The target is a DUF1127 domain-containing protein from Rhodobacterales.

Target sequence: MAYTSDLRLAQPRAAETGLVGKLQAIKADLSQRYARYRVFRDTVNDLAILPNSVLADMGLNRSQIRSVAYEYAYGTKK

Starting antibody Fv, with heavy and light chains each numbered sequentially: VH: QLQLQESGPGLVKPSETLTLTCTVSGGSIMRAEYLWVWIRQPPGKGLEWIGHILVIGITRYNPSLKSRVTVSVDTSKNQFSLKLNSVAATDTALYYCARAGISDEENGMDIWGQGTLVTVSS VL: QSALTQPASVSGSPGQSITISCTGTSSDIGLLEYLSWYQQHPGKAPELMIYKVSNRPSGVSDRFSGSKSGNTASLTISGLQAEDEADYYCSSLAPGVNWVFGGGTKLTVL

The predicted pose of the binder on its target:
């Protein structure tokens, strides 16, 4: 075996570059999209249960919850 | 089921930086309804809040320590950390991490780590 | 430095009821709504006994109760037992989302 740390798998086998490889990439992309959506949804829900006084002390109001959760889940994109 | 465990050096030299890490297991640190808190207790003394972080990035620190303290979170490792700069003998204490609920339904520091003793000595 | 004042010590005999006070200043007092109480046995981490003034977490004996009046919150332990001997701390969020602990009260069971 080529003892190279770079070999860790930069190269798929030939059978995996065709249809199987394309399906795995689509599955990975959808999985990541769902993971970010879950972070967004859960953050909205987590912040929504906080009292108004607590939110205000953190410099937030209730109308900002979705915007802040979106920024947290997806970074600076909206 | 959620558990917290402190880790870091037990001995730190004066003027150096103390770094402690709290590992969260049995649940996710990505819970925006909780604060992730650092508290310390000098030998034979009371509890002193150091600082905390809300996972969306909001931090607060004890005013007496604010110039020297940083609290951060690493969601990929399910950990949060304390850095305390320029330590002195008065920073010798048992250091705890804790989770604090801040909602009407879950409130207060309901889960604590075991604590880790940090001694500042040359 | 603490905005929450507790007596240094309190004592009682088995079977009695005792009360530990926690008094805030008028400038910080709006936070008593979220006041919590912690019990700490020697060599152990603190344990949450009461949150939001009067609520007990699951697993905490109903011998422990909390209340407030004016600027003072109180922890009452009824039917005092030897294992209640510990240090007790009140804590609350101060304005600006800063936690504050009281100085602690040592409970001795005689």
């Amino acid at each position: 075996m080529a003892y190279t740390s770079d070999l860790r798998l930069a190269q798929p086998r030939a059978a995996e570059t065709g249809l199987v490889g394309k399906l795995q990439a689509i599955k990975a992309d959808l999985s990541q999209r769902y993971a970010r959506y879950r972070v967004f949804r859960d953050t909205v829900n987590d912040l929504a249960i906080l009292p108004n006084s607590v939110l205000a002390d953190m410099g937030l109001n209730r109308s900002q919850i979705r915007s802040v959760a979106y920024e947290y889940a997806y970074g600076t994109k909206k | 089921q959620l558990q917290l465990q402190e880790s870091g050096p037990g001995l730190v030299k004066p003027s150096e930086t103390l770094t402690l890490t709290c590992t969260v297991s049995g649940g996710s640190i990505m819970r925006a309804e909780y604060l992730w808190v650092w508290i310390r207790q000098p030998p034979g003394k009371g509890l002193e809040w150091i600082g905390h972080i809300l996972v969306i990035g909001i931090t607060r620190y004890n005013p007496s320590l604010k110039s020297r303290v940083t609290v951060s979170v690493d969601t990929s490792k399910n950990q949060f950390s304390l850095k305390l700069n320029s330590v002195a003998a008065t920073d010798t204490a048992l250091y705890y991490c804790a989770r604090a609920g801040i909602s009407d339904e879950e409130n207060g520091m309901d889960i604590w780590g075991q604590g880790t003793l940090v001694t500042v000595s040359s | 430095q603490s905005a929450l004042t507790q007596p240094a010590s309190v004592s009682g005999s088995p079977g009695q009821s005792i009360t530990i006070s926690c008094t805030g200043t008028s400038s910080d007092i709006g936070l008593l709504e979220y006041l919590s109480w912690y019990q700490q046995h020697p060599g152990k981490a603190p344990e949450l006994m009461i949150y939001k003034v009067s609520n007990r977490p699951s697993g905490v004996s109903d011998r422990f109760s909390g209340s407030k009046s004016g600027n003072t919150a109180s922890l009452t332990i009824s039917g005092l037992q030897a294992e209640d001997e510990a240090d007790y701390y009140c804590s609350s969020l101060a304005p600006g989302v800063n936690w504050v602990f009281g100085g602690g009260t040592k409970l001795t069971v005689l």

All structures and binding outcomes here are computed by a model rather than measured.

Problem: What happens with two heavy-chain mutations, I to L at position 56 and S to D at position 103?

Solution: Predicted affinity falls sharply, so the starting design remains the baseline. In it, heavy I56 (CDR-H2) rests against target L47 and Y72, and heavy S103 (CDR-H3) against target I49. The variant cannot be placed reliably on the target. Altered branching or a charge beside a hydrophobic residue could be responsible, but the two effects cannot be separated.

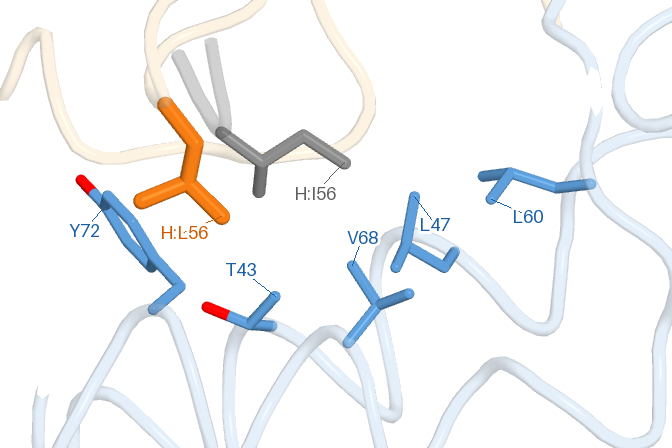
Heavy I to L at position 56 is overlaid on the baseline's pose near target L47 and Y72, with the old side chain gray, the new one orange and target residues blue. Throughout, dashed lines are the polar contacts of just the one model drawn; the description keeps to bonds found in a majority of the models.

Problem: How does V to L at heavy position 55 fare?

Solution: It is far inferior by the score. Heavy V55 in CDR-H2 lies against target Y72, whereas leucine leaves the model without a dependable binding mode. Both are hydrophobic, so valine's compact shape probably matters.

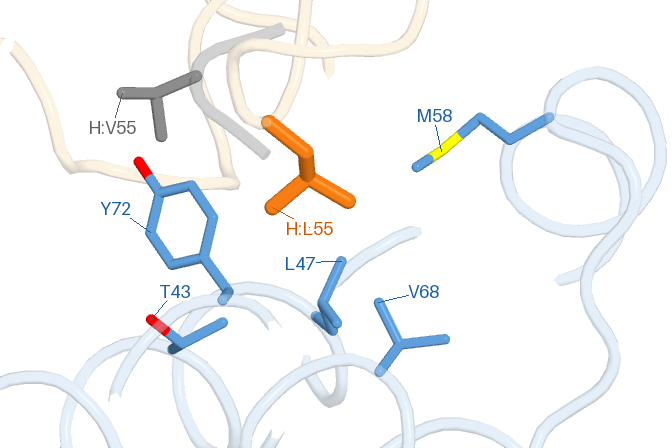
Heavy V to L at position 55 is shown with target L47, M58 and Y72.

Problem: What does G to R at light position 30 do?

Solution: Predicted affinity rises, and this variant becomes the baseline. Glycine at this CDR-L1 site has no consistent target contact, while arginine forms a salt bridge with target D57. That charge pairing plausibly helps in this particular background.

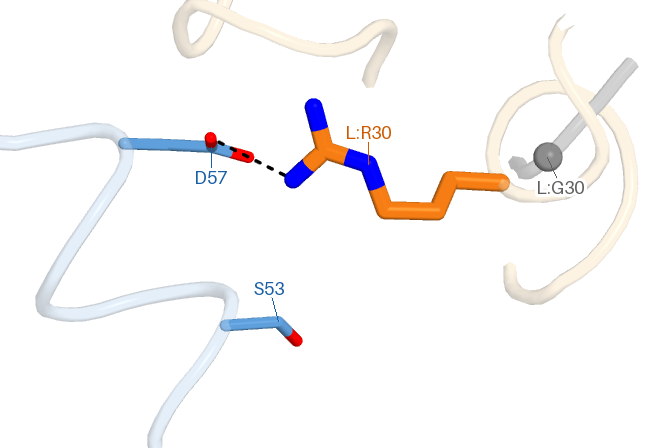
Light G to R at position 30 appears beside target S53 and D57.

Problem: What follows from A to R at heavy position 32?

Solution: The result is a large fall in predicted affinity. Heavy A32 in CDR-H1 touches target L47 and makes a backbone hydrogen bond to target D46. With arginine, the modelled complex is uncertain. A long, charged side chain may be hard to fit without disturbing its neighbours.

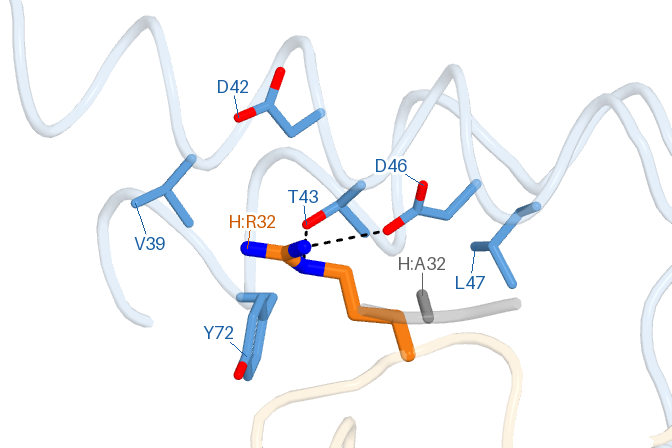
Heavy A to R at position 32 is drawn with target T43, D46 and L47.

Problem: And R to N at heavy position 31?

Solution: Predicted affinity falls steeply. Heavy R31 in CDR-H1 forms a salt bridge with target D46, and no trustworthy pose emerges after the mutation. Asparagine, shorter and neutral, presumably cannot replace that attraction.

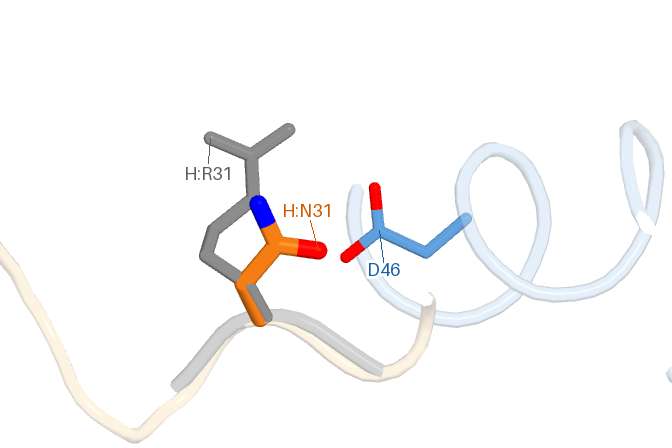
Heavy R to N at position 31 is shown with target D46.

Problem: How does V to L at light position 97 compare?

Solution: This variant is superior by the score and is carried forward. Both residues contact target D57 and M58 from CDR-L3, while heavy I56 loses a contact with target V68. Leucine's extra reach may fill the space better, though the contacts alone do not explain the gain.

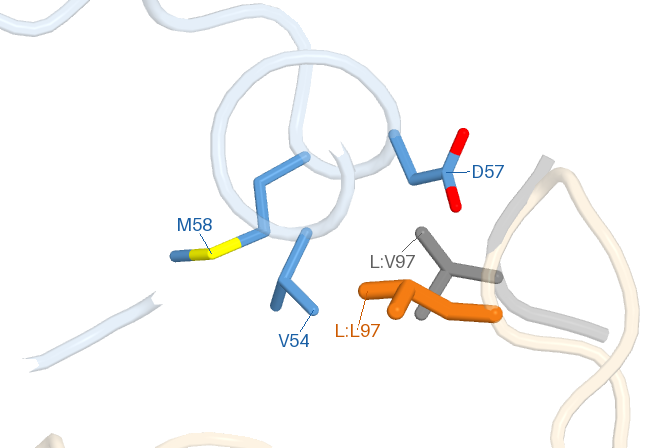
Light V to L at position 97 appears with target V54, D57 and M58.

Problem: What is the effect of S to T at heavy position 103?

Solution: Predicted affinity holds steady, and serine stays. Either side chain leans on target I49, so threonine's added methyl group seems to be tolerated without contributing much.

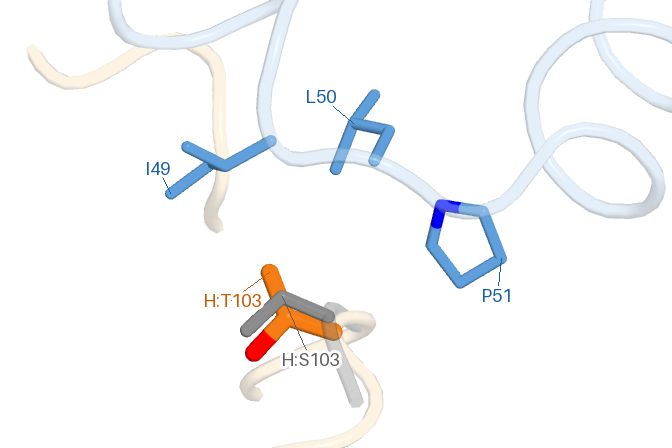
Heavy S to T at position 103 is drawn beside target I49, L50 and P51.

Problem: What about I to F at heavy position 58?

Solution: The variant is level with the baseline by the score and is not kept. This CDR-H2 position touches target M58 either way, and light L97 gains a contact with target V54. There appears to be room for a ring, but no reward for it.

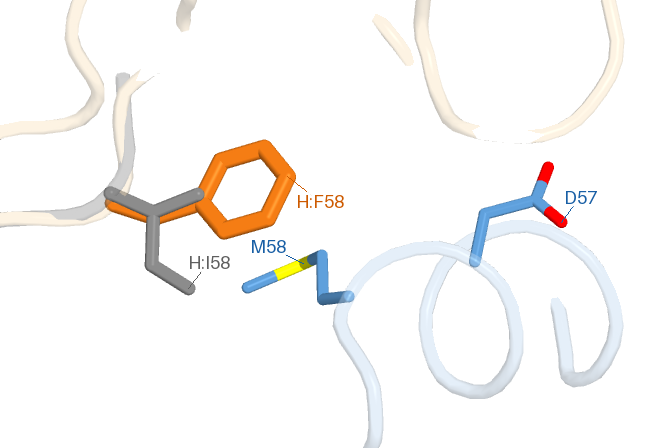
Heavy I to F at position 58 is shown near target D57 and M58.

Problem: Where does G to N at light position 96 lead?

Solution: Predicted affinity is essentially unchanged, so glycine remains. Both residues make a backbone hydrogen bond from CDR-L3 to target D57, which may explain why adding this side chain matters little.

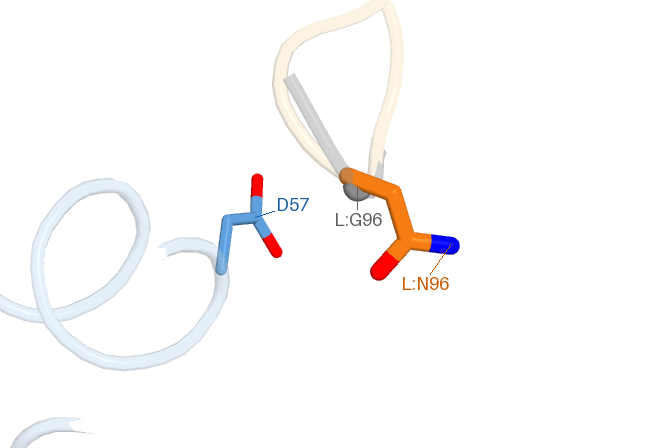
Light G to N at position 96 appears next to target D57.

Problem: What happens when M to N at heavy position 30 accompanies W to I at light position 99?

Solution: Predicted affinity rises, and both mutations enter the baseline. Heavy M30 in CDR-H1 lies against target V39 and Y72. Asparagine gives up V39 but stays against Y72 and adds a hydrogen bond to it, a pairing suited to tyrosine's partly polar character. Light position 99 in CDR-L3 has no lasting target contact before or after, although light Y34 now meets target V54. The hydrogen bond or an indirect loop adjustment could help, and neither mutation can be credited alone.

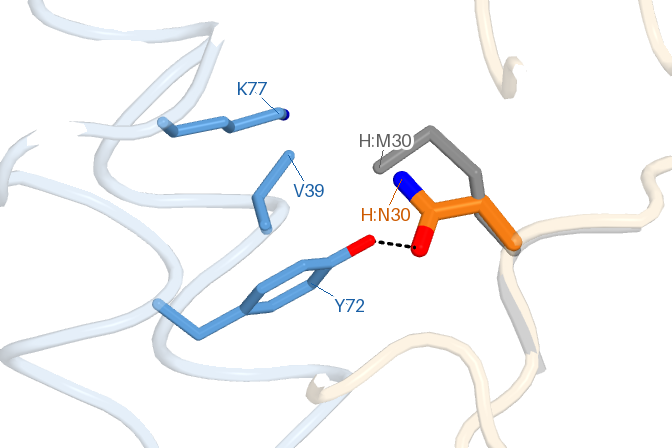
Heavy M to N at position 30 is drawn with target V39, Y72 and K77.

Problem: How does L to Y at heavy position 54 fare together with R to Q at light position 30?

Solution: By the score, the pair is far inferior. Tyrosine in CDR-H2 keeps leucine's contact with target M58 and adds a hydrogen bond to target D57, while light Q30 loses the salt bridge to D57. Heavy I56 also parts from target L47, and light Y34 from target V54. The bulky ring may unsettle nearby packing, but this variant does not separate that from the lost charge.

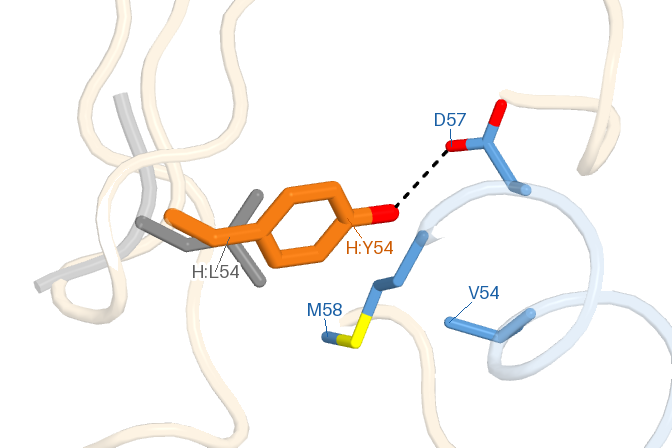
Heavy L to Y at position 54 is shown with target V54, D57 and M58.

Problem: What does A to R at heavy position 32 do in the current baseline?

Solution: Predicted affinity falls, though less severely than before. Arginine retains the backbone hydrogen bond to target D46, adds a salt bridge to it, hydrogen-bonds to target T43 and touches target D42 and Y72. However, alanine's contact with target L47 disappears, as does the salt bridge from heavy R31 to D46. The new interactions seem to displace more valuable ones.

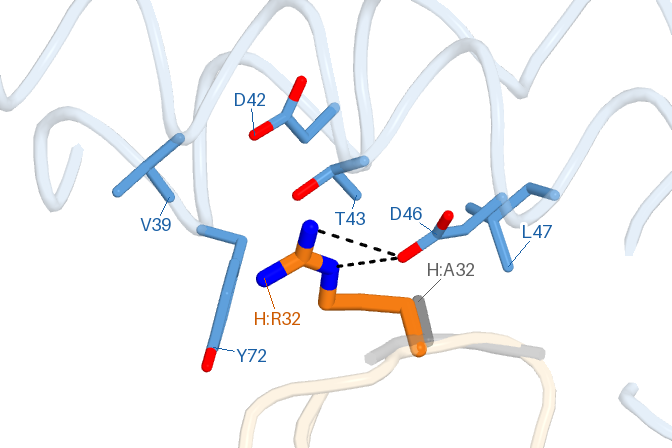
Heavy A to R at position 32 appears among target D42, T43, D46, L47 and Y72.

Problem: What comes of E to H at heavy position 33?

Solution: The variant roughly ties by the score and is set aside. Heavy E33 in CDR-H1 touches target D46 and I49, bringing two negative charges close together. Histidine keeps both contacts and hydrogen-bonds to D46, and heavy A32 gains a contact with target T43. The chemistry looks more favorable, so the contacts do not account for the tie.

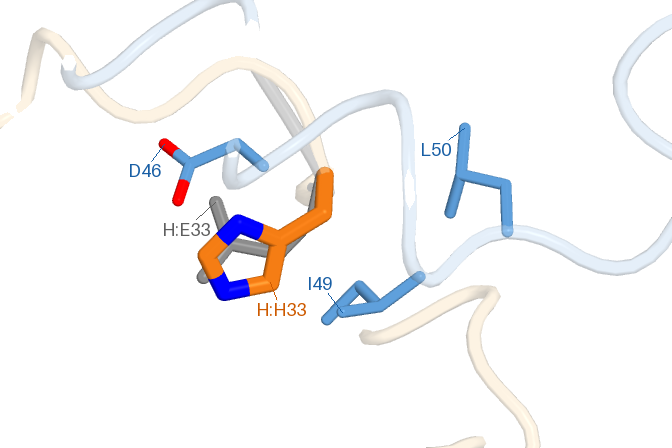
Heavy E to H at position 33 is drawn near target D46, I49 and L50.

Problem: What about R to G at light position 30, restoring the starting residue?

Solution: Predicted affinity stays about the same, and the baseline keeps arginine. Glycine loses the salt bridge to target D57 at no evident cost. The bridge's value apparently depends on context, and the mutations adopted since it appeared may have made it dispensable. This also suggests, without proving it, that heavy Y54 drives the fall seen alongside light Q30.

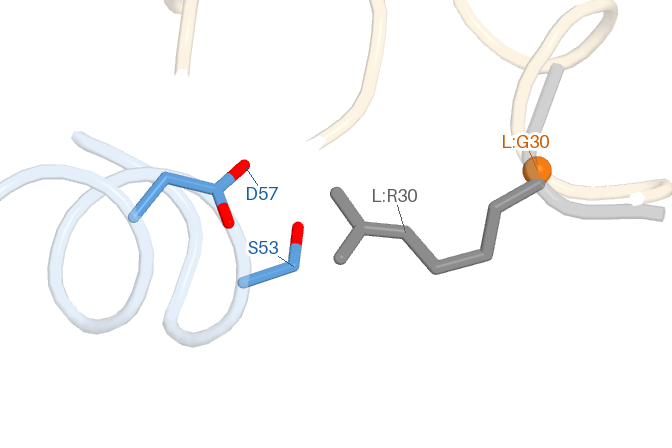
Light R to G at position 30 is shown beside target S53 and D57.

Problem: How does E to A at heavy position 33 compare?

Solution: It is on a par by the score, so glutamate stays. Alanine removes the like-charge pairing and still touches target D46, but no longer reaches target I49, and heavy I56 loses target L47. Taken with histidine, this suggests that the acid is neither essential nor a major burden.

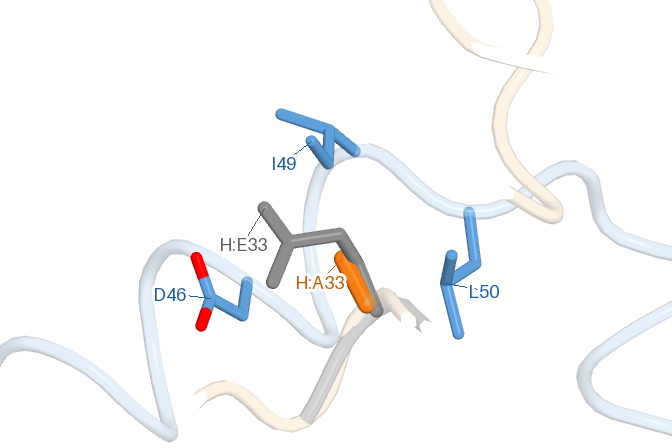
Heavy E to A at position 33 appears with target D46, I49 and L50.

Problem: What results from I to M at heavy position 56?

Solution: There is no clear change in predicted affinity, and isoleucine is retained. Methionine preserves the contacts with target L47 and Y72 and also reaches target V68, while light Y34 loses target V54. The flexible hydrophobic chain seems to fit, with gain and loss perhaps cancelling.

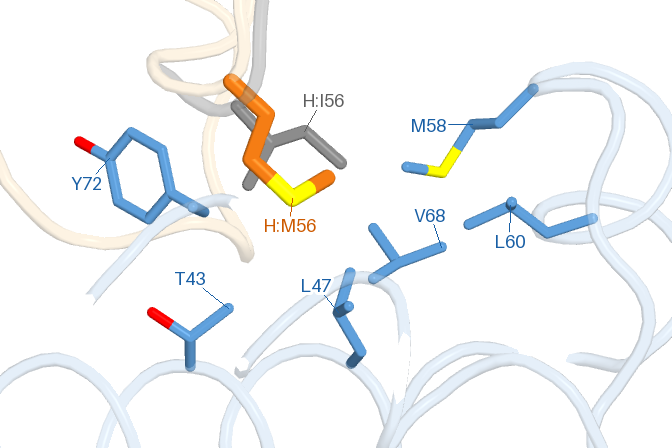
Heavy I to M at position 56 is drawn with target L47, V68 and Y72.

The best design overall carries M to N at heavy position 30 and, in the light chain, G to R at position 30, V to L at position 97 and W to I at position 99. It is far superior to the start by the score, and its interface is modelled with confidence.

Final sequence: VH: QLQLQESGPGLVKPSETLTLTCTVSGGSINRAEYLWVWIRQPPGKGLEWIGHILVIGITRYNPSLKSRVTVSVDTSKNQFSLKLNSVAATDTALYYCARAGISDEENGMDIWGQGTLVTVSS VL: QSALTQPASVSGSPGQSITISCTGTSSDIRLLEYLSWYQQHPGKAPELMIYKVSNRPSGVSDRFSGSKSGNTASLTISGLQAEDEADYYCSSLAPGLNIVFGGGTKLTVL

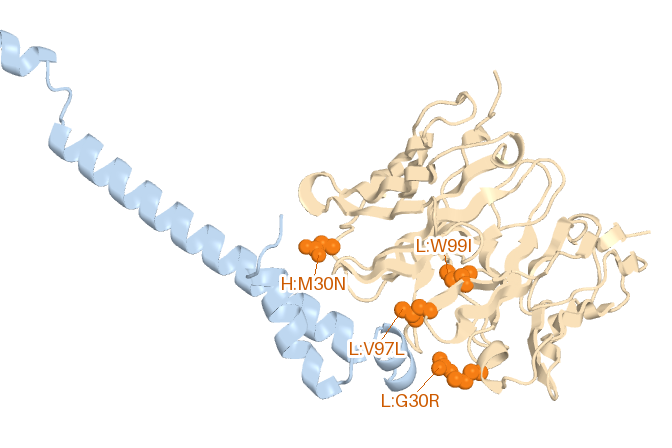
The whole final complex shows the target in pale blue and the binder in pale orange, with side chains that differ from the start as orange spheres.

Against this target, the predictions favor a hydrophobic CDR-H2 flanked by polar contacts to two aspartates. Heavy L54, V55, I56 and I58 cover target L47, M58 and Y72. Compact valine is preferred at heavy 55, whereas heavy 56 accepts methionine and heavy 58 phenylalanine. Leucine is favored over valine at light 97, against target D57 and M58. Heavy I102, heavy S103 and light Y34 extend the packing across target I49, L50 and V54.

At target D46, the predictions favor positively charged heavy R31 beside small heavy A32, with more freedom at heavy 33. Target D57 takes backbone-mediated hydrogen bonds from heavy R60 and light G96, plus a salt bridge from light R30 that the final design can spare. Polar heavy N30 against target Y72 is favored in combination with light I99.

The mutations to avoid, by the score, are leucine at heavy 55, asparagine at heavy 31 and arginine at heavy 32, along with two pairs: heavy L56 with heavy D103, and heavy Y54 with light Q30.